An arginine at the start of a helix stands out on this face of ScpB, a subunit of the bacterial SMC-Scp complex, its charge set beside a largely hydrophobic surface. Nothing here is measured in a laboratory: structures and outcomes alike are computed predictions.

Target: MSNSLKLIIESLLFAASEPLAPRQIHALLPGNDLKEIKDVLQELKNEYEGMKRSFTIKEVAKGYQFRTLPRYRPYISKMLSTTPTRLSRAALETLAIIAYKQPAIRQEVERLRGVDVGGILRVLLKKGLIRIVGRKALPGRPIIYGTTGRFLEFFDLKDLSSLPTLKEIEELGVGEEEP

Starting design, a 70-residue minibinder: MNKEIREKLDRLEEILENYNDDDYDEVIDLLQEIVPLIKKMKGGTEEEREEKEIDDIVVYLFRQQFRRFR

A model of the two together, with the target as the first chain:
């Protein structure tokens, strides 16, 4: 594996404002095959995990991204003068249903929520956390919803299969404070 | 979602509105209390398993939102 390829990919991750998928990196580097790029990305990820620095490379939204450790977030948020977006429980419940059931129509979401979800769907669309996938071939041609790449970024998910089990939640309670 | 789980999620939402590091232990306690309540939910029918899985996702998304405030 070329050290120059590794440094190139590292610099792309450092400069990028969004996660970079291996396919996106390959488009920038057509002289290297996709497997080689994936191997370098994994190598870089492993190296940064071993360094015990204030940041690491995480696989997020089907791509790779430098991320600071959660421990330092209060300092960074203060510098950036940002207020984290806060989602209500109702919004999280609606998101969970769509993430699980997608492709999902409003009727299905309302059945599981037990209440009207029109307002919540509009908010989630506006925030870019869900998208319109299409319209279902049924009377009324109801809109079909699904989650987005922004949803994955917002919740630090590698992909939808990364949604955890209850065991992972229990483990987080034990080890979350330690980088 | 059962009433006890809902009440605990309401408390988590309140904490996140004014979160500070002193609240961390309470957040962890609440999350750990919810897990066995979800485990006790019936899962015999497909609909019951579906509801249980969705509640698991809700708890996870809530936990991830908390991590964004730390």
């Amino acid at each position: 594996m070329s050290n120059s390829l590794k440094l190139i990919i590292e610099s792309l991750l450092f400069a990028a404002s969004e996660p970079l998928a291996p396919r996106q990196i390959h488009a920038l580097l057509p002289g290297n095959d996709l497997k080689e790029i994936k191997d370098v990305l994994q190598e870089l990820k492993n190296e940064y995990e071993g360094m015990k620095r204030s940041f690491t490379i995480k696989e997020v939204a089907k791509g790779y991204q430098f991320r600071t450790l959660p421990r330092y977030r209060p300092y960074i948020s203060k510098m950036l003068s940002t207020t984290p977006t806060r989602l209500s429980r109702a919004a999280l419940e609606t998101l969970a249903i769509i993430a699980y059931k997608q492709p999902a129509i409003r009727q299905e979401v309302e059945r599981l929520r037990g209440v009207d979800v029109g307002g919540i769907l509009r908010v989630l669309l506006k925030k870019g956390l869900i998208r319109i996938v299409g319209r279902k071939a049924l009377p009324g041609r109801p809109i079909i919803y699904g989650t987005t790449g922004r949803f994955l970024e917002f919740f630090d998910l590698k992909d939808l299969s990364s949604l955890p089990t209850l065991k992972e939640i229990e483990e987080l309670g034990v080890g979350e404070e330690e980088p | 979602m059962n009433k006890e789980i809902r009440e605990k999620l309401d408390r988590l939402e309140e904490i996140l509105e004014n979160y500070n590091d002193d609240d961390y232990d309470e957040v962890i306690d609440l999350l750990q209390e919810i897990v066995p309540l979800i485990k006790k939910m019936k899962g015999g029918t497909e609909e019951e398993r579906e509801e249980k899985e969705i509640d698991d996702i809700v708890v996870y998304l809530f936990r991830q939102q908390f991590r964004r405030f730390r």

That arginine is the target's R89, and the binder's first helix lies against it. The second helix reaches target L166 and E170, while the third runs across target A96, I97, Y100, F151 and F155. Every substitution is in the binder, and each candidate is compared with the incumbent, the best design so far.

The first candidate is R68K, in the third helix, where the arginine rests on target F154. Predicted binding is about equivalent, and the starting design stays. The lysine keeps F154, reaches target P84 and hydrogen-bonds with target R73 and the F154 backbone, but binder E17 loses its bond to target R86. Gains and losses may cancel.

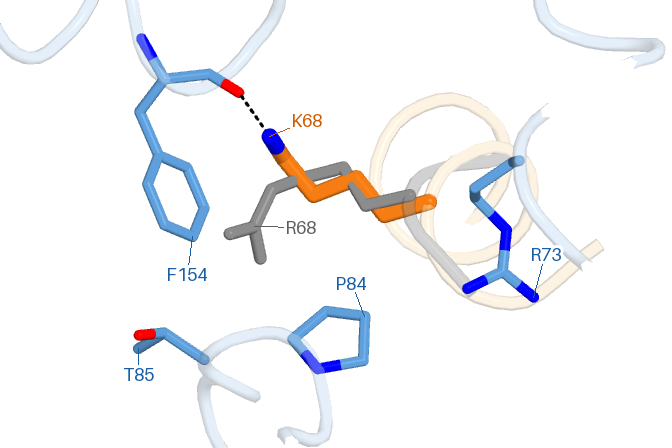
R68K beside target R73, P84 and F154, with the old side chain in gray, the new one in orange and target residues in blue. Here and below, any dashes link polar atoms that lie close in one sampled model; some don't hold up in repeat predictions, and the text doesn't count them.

R6D comes paired with D56L. In the first helix, R6 bonds through its backbone to target R89, bringing like charges together; in the third, D56 lies against target L166. Predicted affinity is greatly improved, and this becomes the incumbent. D6 keeps the backbone bond and adds a salt bridge to R89, while L56 settles against target P164, T165 and I169. Relieving repulsion and taking a charge off a hydrophobic patch could both help, and their shares cannot be separated.

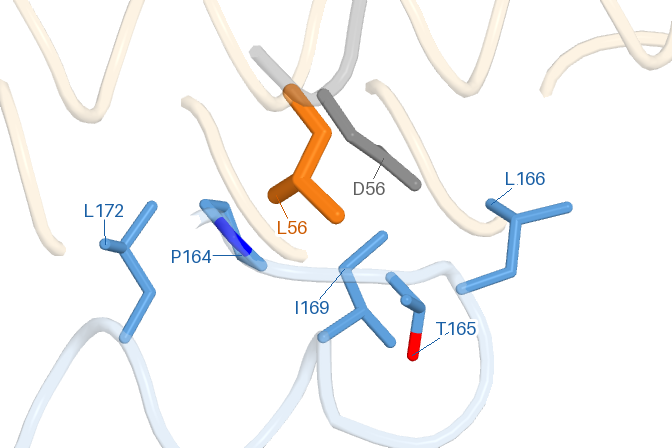
D56L with target P164, T165, L166 and I169.

L61M alters a third-helix leucine that contacts target A96, F151 and F155. The substitution increases the binder's predicted affinity and is carried forward. Methionine holds those partners and adds target L92 and L95, so its longer, more flexible chain probably fills this hydrophobic pocket more completely.

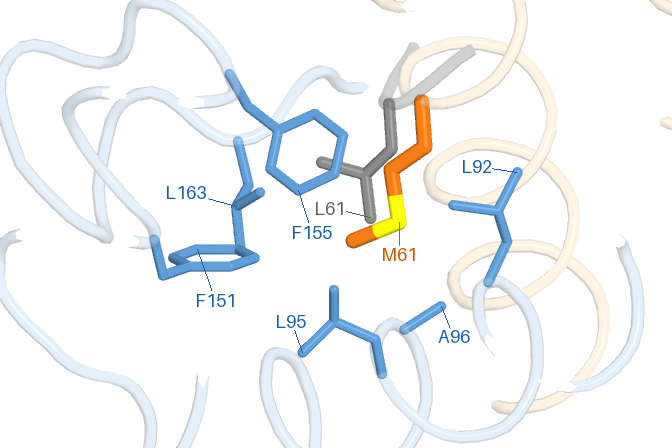
L61M among target L92, L95, A96, F151 and F155.

Next are I54T and Y60F, both in the third helix. I54 sits against target I97 and Y100; Y60 touches target L157 and P164 and hydrogen-bonds to the F155 backbone. With these introduced, we expect looser binding, so the incumbent stands. T54 only grazes target E93 and I97, and F60 contacts P164 and I169 but has no hydroxyl to make the bond. Either thinner packing or the missing bond could be responsible.

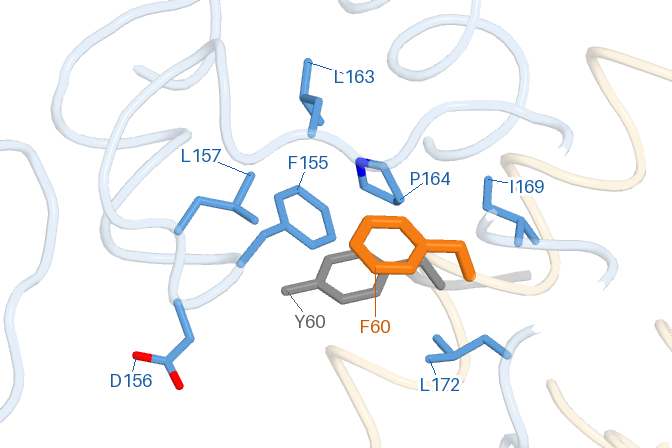
Y60F near target F155, L157, P164 and I169.

Another candidate combines I54L, at the same I97 and Y100 contact, with L56Y, where the leucine now lies on target L166 and I169. It is predicted to be far worse than the incumbent and is dropped. L54 retains only I97, and Y56 trades L166 for target E170, whose salt bridge with binder K39 disappears. Shape may matter here as much as hydrophobicity, though neither substitution is tested alone.

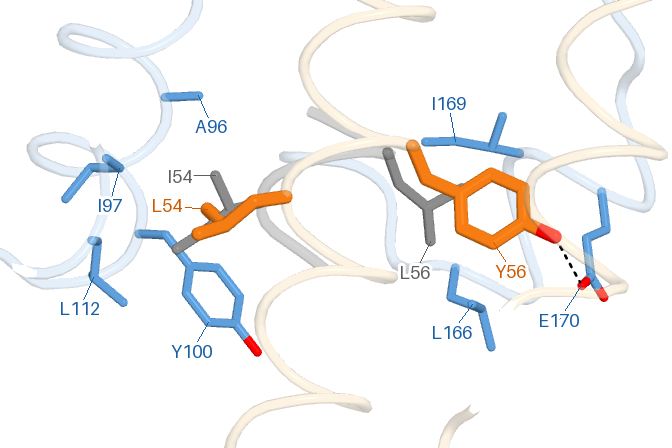
I54L and L56Y with target I97, Y100, L166, I169 and E170.

V35A and R63P touch separate helices. V35, in the second, contacts target I169; R63, in the third, leans on target L172 and bonds to its backbone. Predicted affinity is sharply reduced, and neither is kept. The complex has no reliable modelled arrangement, so contacts cannot explain the result. Proline lacks the amide hydrogen a helix needs and is the likelier cause, although alanine also offers less packing surface.

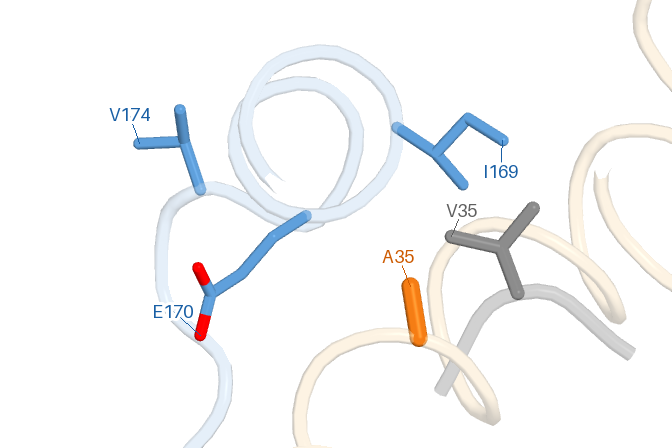
V35A near target I169, E170 and V174.

E50L and R68I alter opposite ends of the third helix. E50 contacts target Y100 and forms a salt bridge with K101, while R68 rests on target F154 and bonds through its backbone to R73. Together they greatly decrease predicted affinity, leaving the incumbent in place. L50 touches target Y100, K101 and L112 but cannot pair with a charge, and I68 finds no lasting partner. Both positions may prefer long polar side chains.

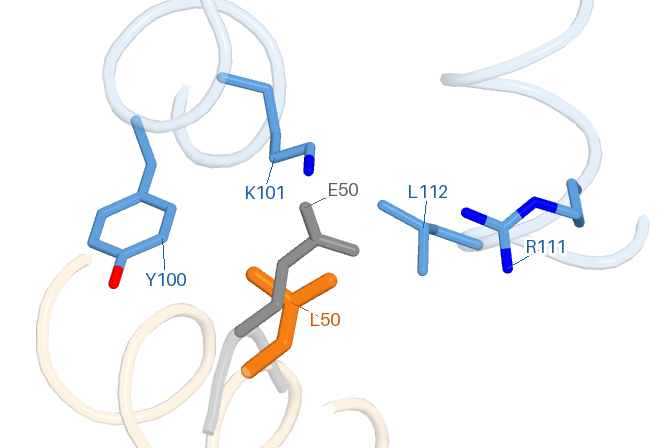
E50L beside target Y100, K101 and L112.

R68K returns, now with E17Q in the first helix. The arginine again meets target F154 and R73, and E17 bonds through its backbone to target R86. This time we expect tighter binding, and both substitutions join the incumbent. K68 contacts target P84 and F154 and bonds to the F154 backbone, while Q17 preserves the R86 bond. Keeping both bonds may explain the contrast with R68K alone, but the surrounding design has also changed, so neither substitution can take the credit.

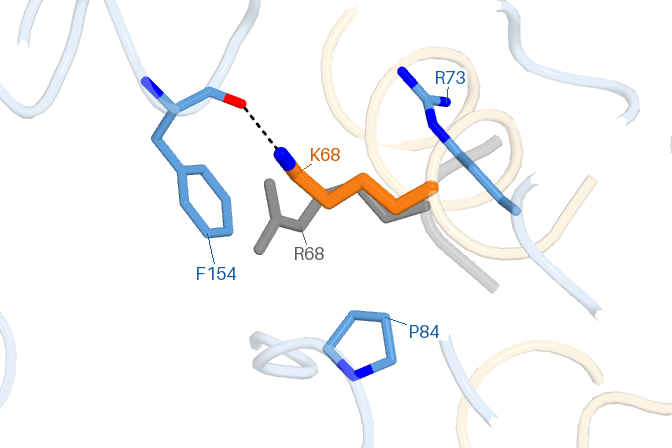
R68K with target R73, P84 and F154.

I57P is tried with R70N. I57 lies midway along the third helix against target A96 and Y100, and the binder's terminal R70 just brushes target P70, R71, R73 and P74. The prediction is far worse than for the incumbent, which stays. No dependable binding arrangement emerges. A proline here would plausibly both distort the helix and remove central packing.

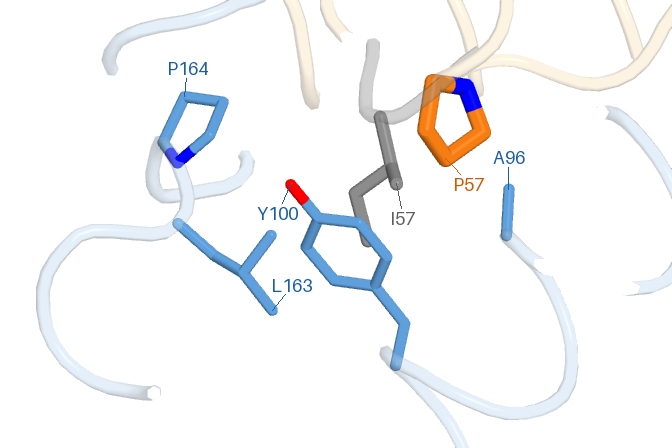
I57P near target A96, Y100, L163 and P164.

In the following candidate, I57P, at the A96 and Y100 contact, accompanies Y60W, where the tyrosine now rests on target P164. Predicted affinity falls steeply, and the pair is set aside. Again the binder cannot be placed with confidence. The shared proline is the natural suspect, which leaves the effect of tryptophan unknown.

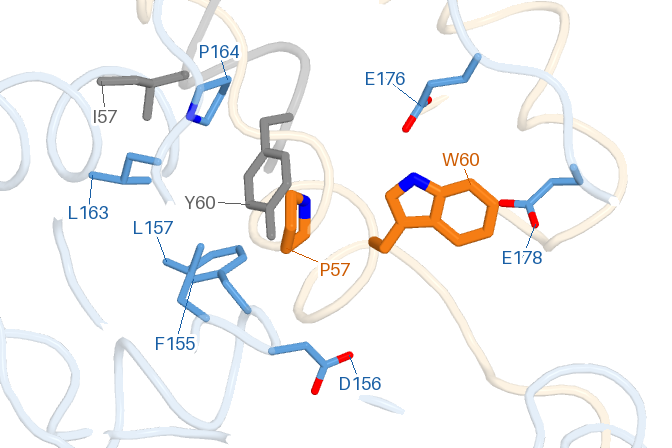
Y60W and I57P, overlaid on the incumbent's pose, with target F155, L157, L163 and P164.

E46K is then combined with I57P. E46, early in the third helix, has no consistent target partner, whereas I57 has A96 and Y100. These substitutions strongly decrease predicted affinity and are discarded. The placement is once more uncertain, and the same result with different companions points to the proline.

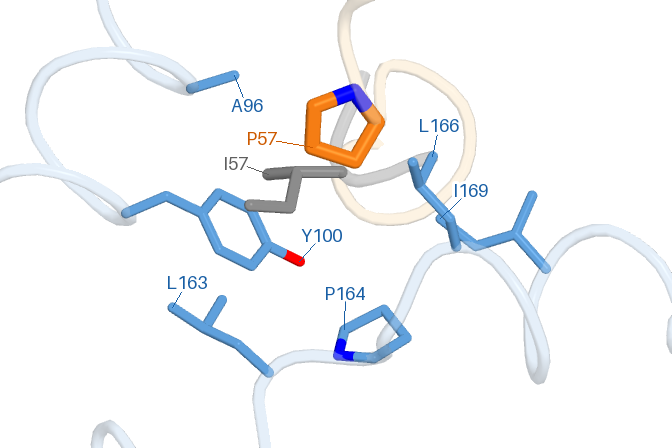
I57P with target A96, Y100, P164 and L166.

L16R and I54L come next. L16, in the first helix, touches target R86, and I54 now contacts target I97 and L112. Introducing them gives much looser predicted binding, so the incumbent is unchanged. R16 lies along target R86, L87 and S88 and bonds to the backbone of R86 and L87. However, L54 keeps only I97, and binder Q17 and K68 lose their hydrogen bonds to the target. Extra positive charge near R86 may hurt, as may I54L, which also appears in an earlier unfavorable pair.

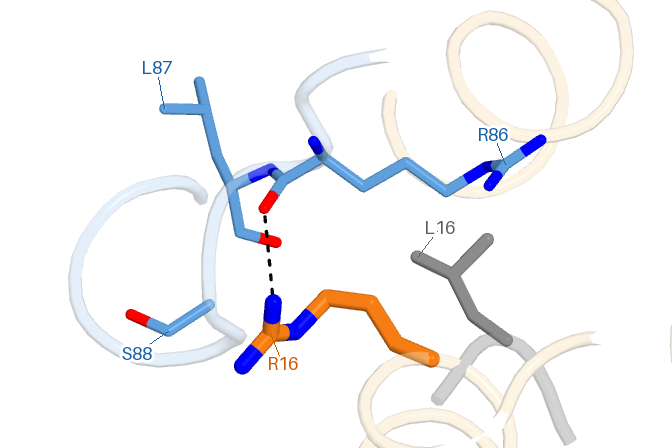
L16R alongside target R86, L87 and S88.

R70N is now tested alone, replacing the tail residue that skims target P70, R71, R73 and P74. It is predicted to be roughly equivalent to the incumbent and is not adopted. N70 makes a backbone-to-backbone hydrogen bond with target R71, which requires no particular side chain. This tolerance further implicates I57P in their earlier pairing.

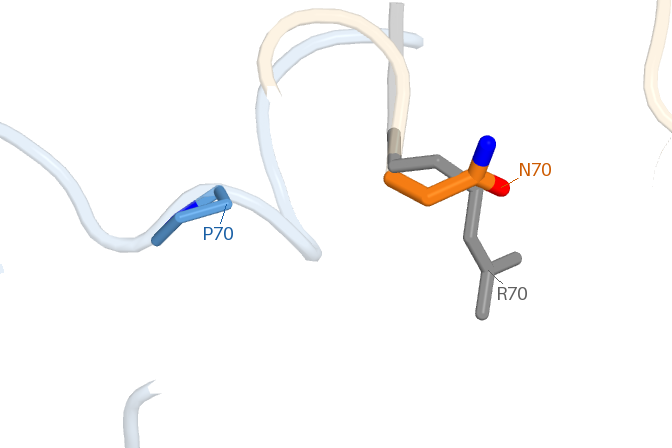
R70N near target P70.

L31R is paired with R63L. L31, in the second helix, has no stable target contact at this stage, and R63 only brushes target E176. Predicted affinity is reduced, and neither substitution is retained. R31 bonds to the backbone of target L172, and L63 lies against the same residue. These added contacts do not explain the decline.

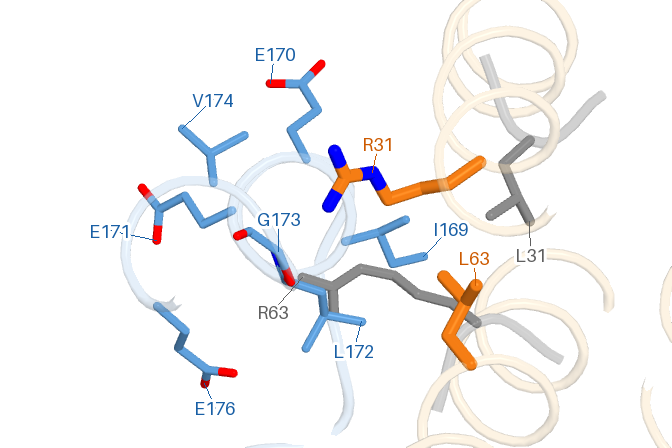
L31R and R63L around target I169, L172, V174 and E176.

L9D and E53F replace a first-helix leucine lying against target R89 and a third-helix glutamate lying against target L166. The pair greatly decreases predicted affinity and is rejected. D9 forms a salt bridge with R89, and F53 spreads over target Y100, T165, L166 and I169. Yet the binder shifts, and its D6 and D10 both lose their bridges to R89. Crowded acids or the bulky ring may displace an arrangement worth more than the new contacts.

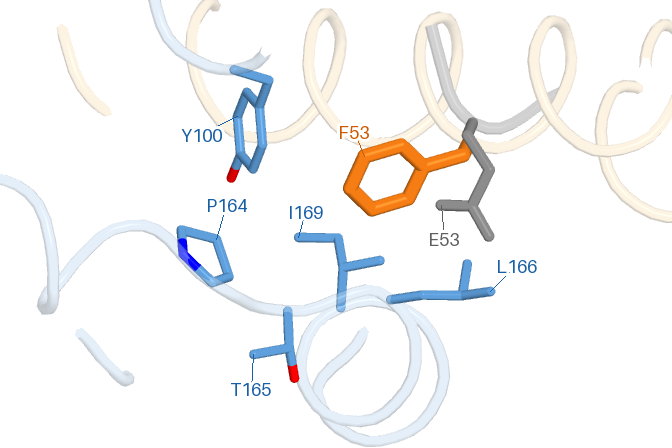
E53F, with the incumbent overlaid on the new pose, beside target Y100, T165, L166 and I169.

The best design overall carries R6D, E17Q, D56L, L61M and R68K. It is predicted to bind far better than the starting design, with a confidently modelled interface.

Final design: MNKEIDEKLDRLEEILQNYNDDDYDEVIDLLQEIVPLIKKMKGGTEEEREEKEIDLIVVYMFRQQFRKFR

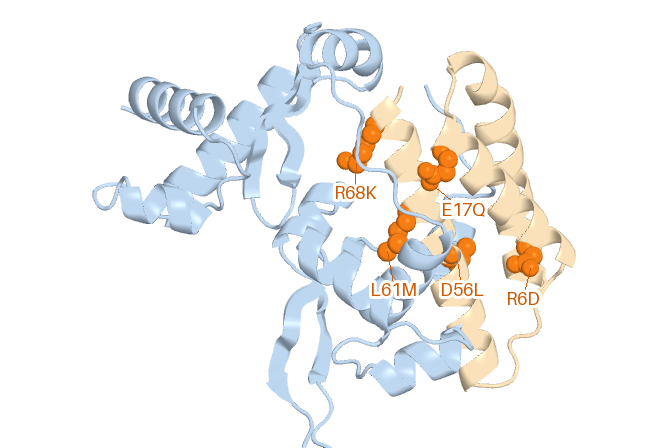
The final complex, with the target in pale blue, the binder in pale orange and side chains that differ from the start as orange spheres.

The predictions favor a binder that meets target R89 with acids at positions 6 and 10, keeping leucine at 9, and lays an unbroken third helix across the hydrophobic surface. Along that helix, they favor methionine at 61 for the pocket of target L92, L95, A96, F151 and F155, isoleucines at 54 and 57 for target I97, A96 and Y100, and leucine at 56 for target L166 and I169. At the edges, the preferred design keeps E50 and Y60, with Q17 by target R86 and K68 on target P84 and F154, while position 70 tolerates asparagine. Only the gain from M61 is isolated; the other gains come in pairs.

Above all, the predictions argue against proline within the third helix. More tentatively, they disfavor positive charge at 6 or 16, threonine or leucine at 54, aromatic rings at 53 or 56, isoleucine at 68, and new contacts made at the expense of the salt bridges to R89.